# A helical minibinder against a putative tick microplusin

The starting design is an 87-residue helical minibinder that lays its third helix across a putative microplusin from Ixodes, with its second and fourth helices reaching the edges of the site.

Target sequence: MKALLFTMTALLLCYSSVSLDYCELEYPDLHKWAVCVGLHSSVNLRTRILEVGKTLSCRNFLCTFGKFCLEGSPDMVLPVHFTAERIAELVTLWKECNLGN

Starting design: SAQRELLRRVLREAREFARENREAFRELKEAGDDFEIARRIKEFIAENAGGLSESKQFDILEALYDYFKGNINEAALDDALEYILEN

Co-folded model of the target and the binder:
């Protein structure tokens, strides 16, 4: 009983990782997520998103993330532009932002 | 250039689309039907902007969506379209 419950709990924790696949969002949900990232990101992450956005002729985060989707999937594109620490924050924001709100 | 002239034409068509469909989109906005708003704009882009880069198509989608959602007014839409032309 204890070993089975522990194993099931450990598997759930191991599989709780969320793929950061904002490119699968419909446009209104991508818009909401980008706003949420703008509201809750650290200065370090926000500054880097703005830097990259300038090279894409973007004036906001929605434009930046939308154009990342034109470059490729997030797992291929995000490491080009962001450190592992910044990507970890984006993963956290993906989990924490309510796509319905 | 030919690509820039195409962009000018599509941006003019986008202004006309915004004007001609203002009331229909107001109804969608009041109904909260964000997905239908986005779908109709994508339909416009597919019909009129296919010769532009995907980047320009996305910029036009964003500008029109923000306009129809009431996030920007007509003057700000014109500014956004001019920015797309120049950048």
């Amino acid at each position: 009983m204890k070993a089975l419950l522990f194993t099931m709990t450990a598997l759930l924790l191991c599989y709780s990782s969320v793929s950061l696949d904002y490119c699968e969002l419909e446009y209104p949900d991508l818009h909401k997520w980008a706003v949420c990232v703008g509201l809750h990101s650290s200065v370090n992450l926000r500054t880097r998103i703005l830097e990259v956005g300038k090279t894409l002729s973007c004036r906001n985060f929605l434009c930046t993330f939308g154009k990342f989707c034109l470059e490729g999937s997030p797992d291929m594109v995000l490491p080009v532009h962001f450190t592992a620490e910044r990507i970890a924050e984006l993963v956290t924001l993906w989990k924490e932002c309510n796509l319905g709100n | 250039s030919a690509q820039r002239e195409l962009l000018r034409r599509v941006l003019r068509e986008a202004r006309e689309f915004a004007r001609e469909n203002r009331e229909a989109f107001r109804e969608l906005k009041e109904a909260g039907d964000d997905f239908e708003i986005a779908r109709r704009i994508k339909e416009f882009i597919a019909e009129n902007a296919g010769g532009l880069s995907e980047s320009k198509q996305f910029d036009i989608l964003e500008a029109l969506y923000d306009y129809f959602k009431g996030n920007i007014n007509e003057a700000a839409l014109d500014d956004a379209l001019e920015y797309i032309l120049e950048n």

On binder helix 3, F58 rests against target Y27, L62, C63 and G66, while S55 and D59 make polar contacts with target K67. Binder helix 2 covers target P28, and helix 4 meets target R59 in a loop.

All structures and binding effects described here are computed, not measured. Each variant makes one swap in the incumbent, the best design so far, and is compared with it.

## Around target R59 and P28

The first variant carries Y83F, on binder helix 4, where the tyrosine lies against target R59. The swap is predicted to improve binding. The phenylalanine keeps the arginine contact, which suggests that the ring does the useful work and the hydroxyl is dispensable, perhaps even costly to shield from water. Y83F is carried forward in the new incumbent.

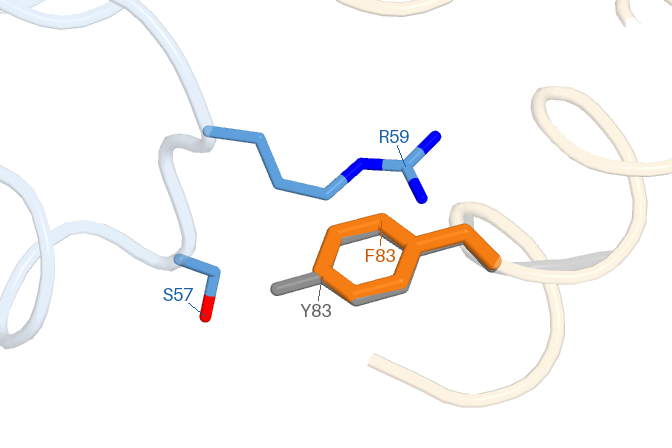
The Y83F swap beside target S57 and R59, with the old side chain in gray, the new one in orange and target residues in blue. In every panel, a dashed line is a polar contact in that particular model; the discussion ignores those that don't recur across predictions.

Y65W enlarges a ring on binder helix 3 that touches target Y27, P28 and H31. This variant is expected to bind far less tightly than the incumbent. The model cannot place it on the target with confidence, so its contacts are unknown. Tryptophan's fused rings may be the wrong shape for a space that tyrosine fills well.

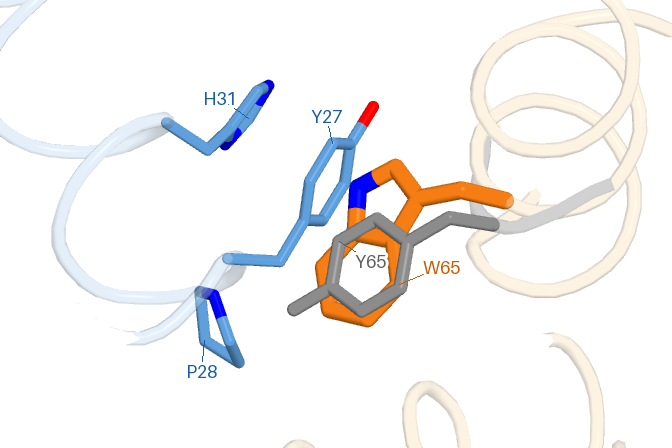
The Y65W swap with target Y27, P28 and H31.

A38V replaces a small residue on binder helix 2 that sits against target P28. With valine in the sequence, predicted affinity is much lower. The valine reaches target Y27 as well as P28, but binder Y65 loses its contact with the proline. The added bulk probably disturbs a close fit, a reminder that gaining one contact can cost another.

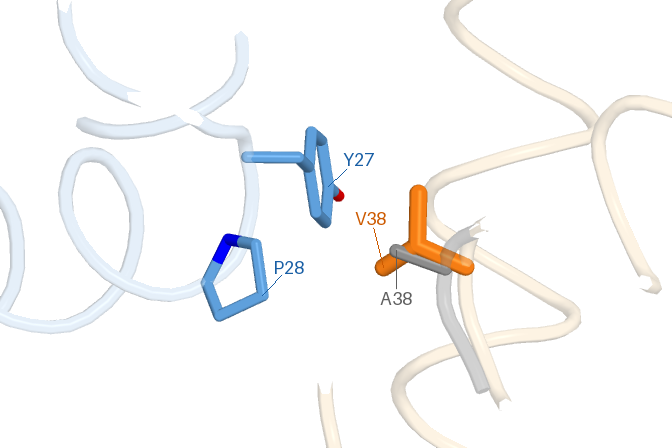
The A38V swap with target Y27 and P28.

F83A removes the binder ring that lies against target R59. This sharply reduces computed binding. Alanine makes no lasting contact with the target. Binder F58 gains a contact with target K67, but binder D79 loses its salt bridge to target R59, binder D66 its hydrogen bond to target H31, and binder E62 its packing against target L62. The ring seems to steady the interface well beyond its own position.

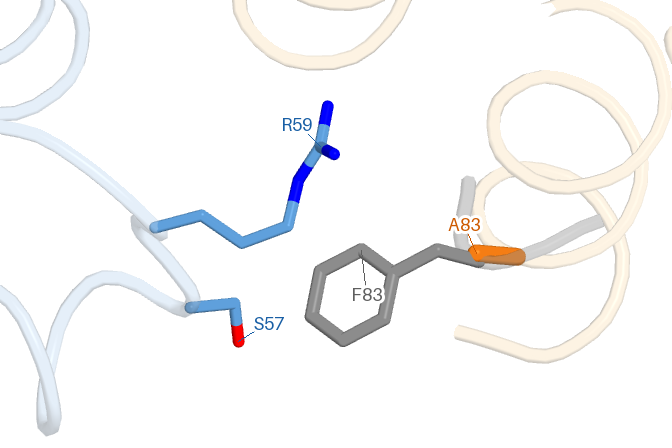
The F83A swap with target S57 and R59.

## Helix 3 and the adjoining loop

E54V changes a glutamate on binder helix 3 that leans on target L70. The predicted effect on binding is a large loss. Valine still touches the leucine, so the contacts do not explain the result. One possibility is that valine, which branches close to the backbone, suits the helix less well than glutamate does.

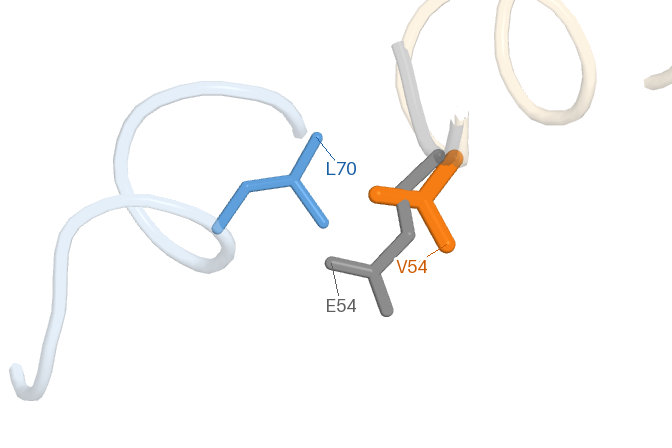
The E54V swap with target L70.

E62W alters the middle of that helix, where the glutamate hydrogen-bonds to target N60 and rests against target L62. The variant is modelled as binding far less tightly than the incumbent. No reliable bound arrangement emerges. A bulky, rigid side chain here plausibly keeps the helix from settling onto the target.

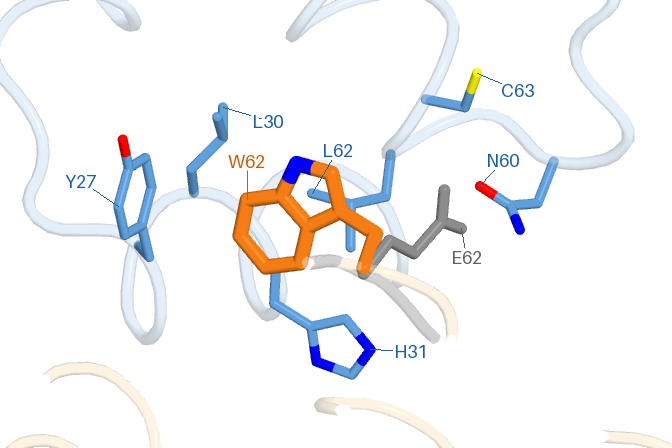
The E62W swap among target Y27, L30, H31, N60, L62 and C63.

N71Q lengthens an asparagine in the binder loop after helix 3 that only grazes target H31. Once the swap is made, expected affinity falls steeply. Glutamine finds no stable contact with the target, and the salt bridge from binder D79 to target R59 disappears. Asparagine can adopt backbone angles that most residues disfavor, so it may help shape the loop that positions helix 4.

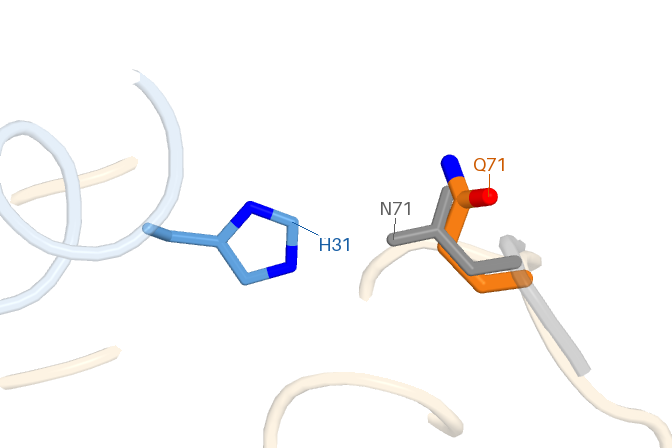
The N71Q swap near target H31.

D66Y replaces the aspartate on binder helix 3 that hydrogen-bonds to target H31. It greatly weakens predicted binding. The variant has no dependable placement on the target. Losing a short polar partner for the histidine could be responsible, as could crowding by the ring, and this swap cannot separate the two.

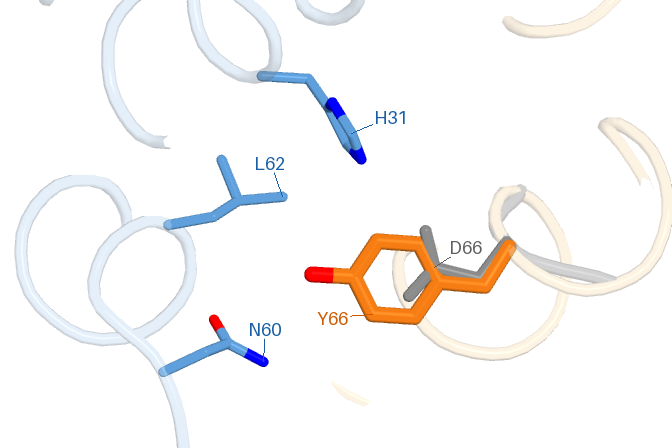
The D66Y variant laid onto the earlier design's pose, with target H31, N60 and L62.

E54Y puts a ring in place of the binder glutamate that leans on target L70. Relative to the incumbent, it is computed to reduce binding. Tyrosine keeps the leucine contact and binder F83 picks up target S57, so the contacts again leave the loss unexplained. Together with E54V, this suggests that a more hydrophobic side chain is no advantage here, despite the neighboring leucine.

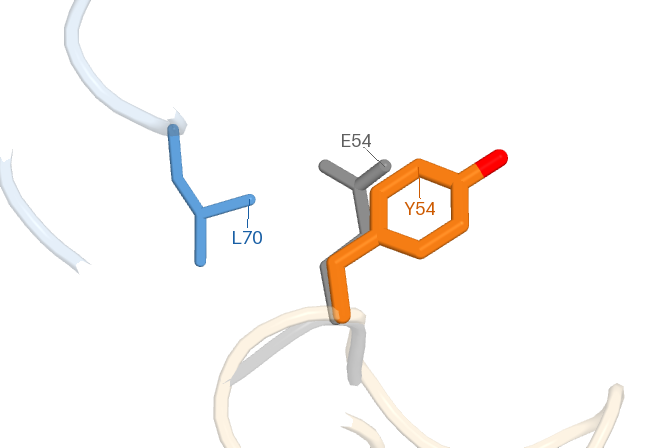
The E54Y swap with target L70.

## The faces of helices 2 and 3

D34S shortens and neutralizes a residue on binder helix 2 that touches target P28. This variant is predicted to bind much less tightly than the incumbent. Its position on the target is too uncertain for contacts to be read. The aspartate may matter for its packing or for a general attraction to nearby target K32, although no salt bridge with that lysine is seen.

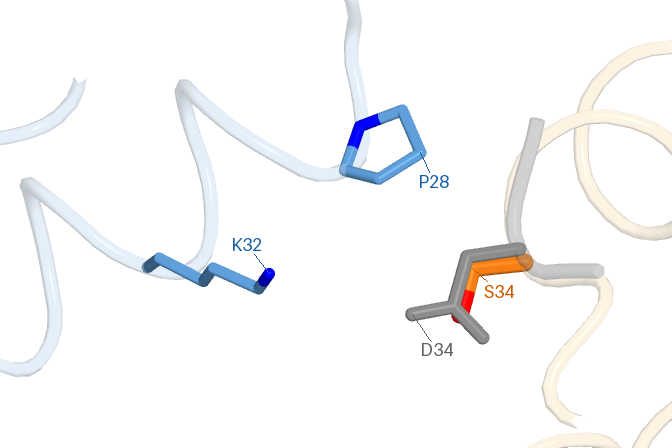
The D34S swap with target P28 and K32.

E62Y exchanges the binder glutamate that contacts target N60 and L62 for tyrosine. With this swap in place, modelled affinity is far lower. As with tryptophan, the model finds no convincing way to seat the binder. Tyrosine could in principle still form a hydrogen bond, but there seems to be too little room for its ring.

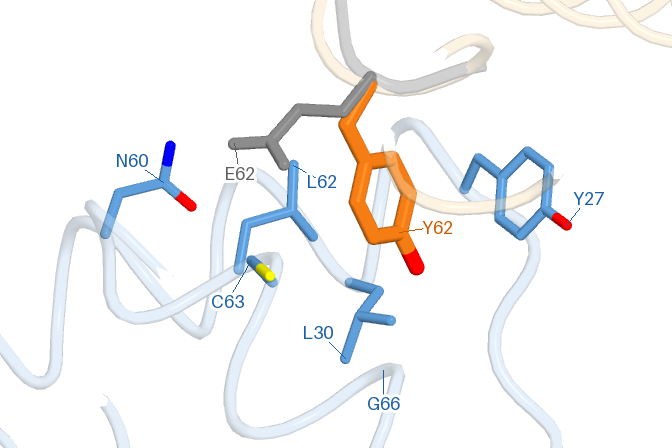
The E62Y swap among target Y27, L30, N60, L62, C63 and G66.

E62G removes that side chain altogether, and with it the hydrogen bond to target N60 and the packing against target L62. The swap boosts predicted binding. Glycine only brushes target Y27, while binder F83 now reaches target S57. Glycine usually destabilizes a helix, so the gain suggests that space matters here: the surfaces may settle together more easily with no charged group to bury. That reading also fits the losses with both large rings. E62G joins Y83F in the incumbent.

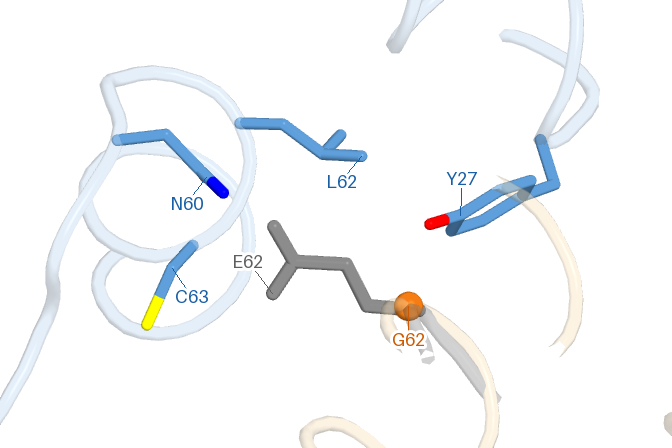
The E62G swap with target Y27, N60, L62 and C63.

E54K reverses the charge of the binder residue resting on target L70. The computed effect on binding is essentially nil. Lysine keeps the leucine contact. Unlike valine and tyrosine, both glutamate and lysine offer a flexible hydrocarbon stem with a charged tip that can stay in water, and that shared form probably matters more than the sign of the charge. The incumbent retains E54.

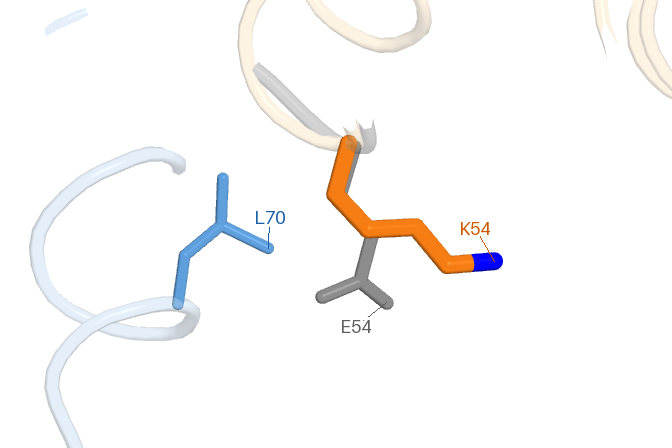
The E54K swap with target L70.

Y65A strips away the binder ring that touches target Y27, P28 and H31. The variant is expected to bind far more weakly than the incumbent. No trustworthy complex is obtained. Alanine presumably leaves a gap over these residues, and since tryptophan also fares badly, the site appears to need a ring of about tyrosine's size and shape.

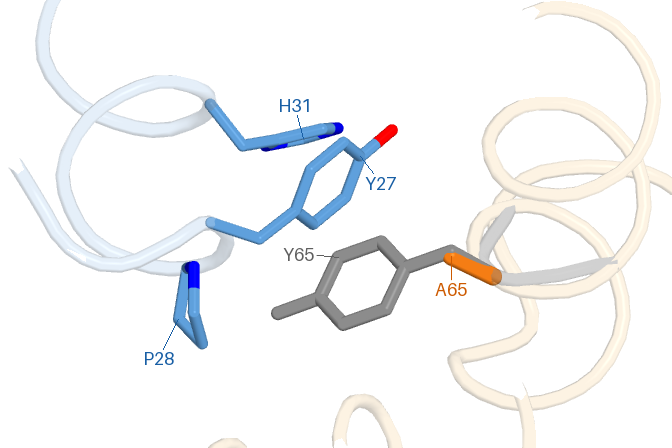
The Y65A variant laid onto the earlier design's pose, with target Y27, P28 and H31.

## Helix 4 and the target loop

A80Y enlarges a residue on binder helix 4 that makes only slight contact with target R59. With tyrosine in the sequence, predicted affinity is lower. The new ring does lie against the arginine, so the contacts give no clear reason for the loss. Binder D79 and F83 already engage that side chain, and another large neighbor may crowd them. The incumbent keeps A80.

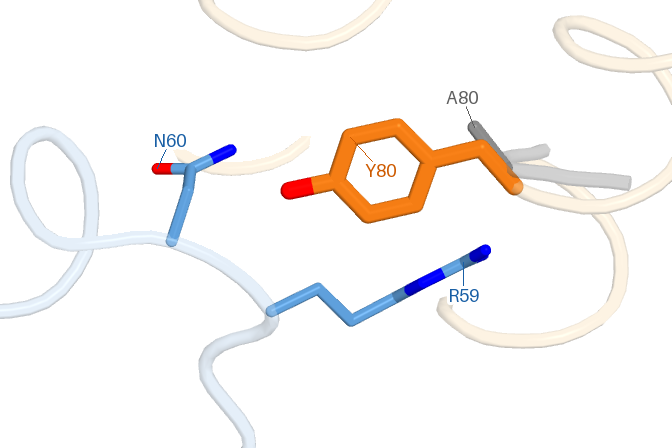
The A80Y swap with target R59 and N60.

F83H substitutes a smaller, more polar ring for the binder phenylalanine lying against target S57 and R59. It reduces modelled binding. Histidine touches the same residues, so the difference probably lies in the character of the ring. Phenylalanine offers a broad nonpolar face to the arginine's stem and flat charged end, which would account for its lead over tyrosine, histidine and alanine alike.

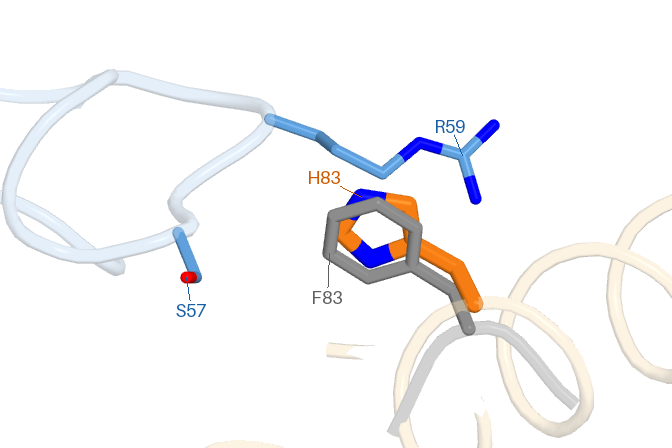
The F83H swap with target S57 and R59.

## What the target wants from a binder

The best design overall carries Y83F and E62G. It is predicted to bind far better than the starting design, and its interface is modelled with confidence.

Final design: SAQRELLRRVLREAREFARENREAFRELKEAGDDFEIARRIKEFIAENAGGLSESKQFDILGALYDYFKGNINEAALDDALEFILEN

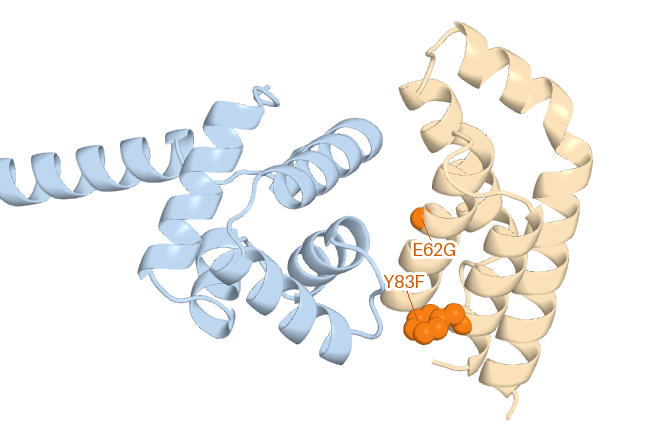
The whole final complex, with the target in pale blue, the binder in pale orange and the positions that differ from the start as orange spheres.

The predictions favor a helix that brings nonpolar surface to the patch around target Y27 and P28. Binder Y65 is central, and neither tryptophan nor alanine can stand in for it. Binder F58 and L61 also cover target Y27, and binder F35 touches target E26 and P28, though these positions are not varied here. Beside the proline, the models prefer binder A38 to valine and D34 to serine.

At the target loop, the predictions favor phenylalanine at binder position 83, against target S57 and R59, with binder D79 forming a salt bridge to the arginine. Other polar contacts in the final model join binder D66 to target H31, and binder S55 and D59 to target K67. Binder position 54 does best with a long, flexible side chain of either charge, and the binder loop does better with N71 than with glutamine.

The main thing to avoid is added bulk. The predictions favor glycine at binder position 62, even at the price of a hydrogen bond, and disfavor the large rings tried at binder positions 54, 62, 66 and 80. Against this target, a close fit appears to count for more than an extra contact.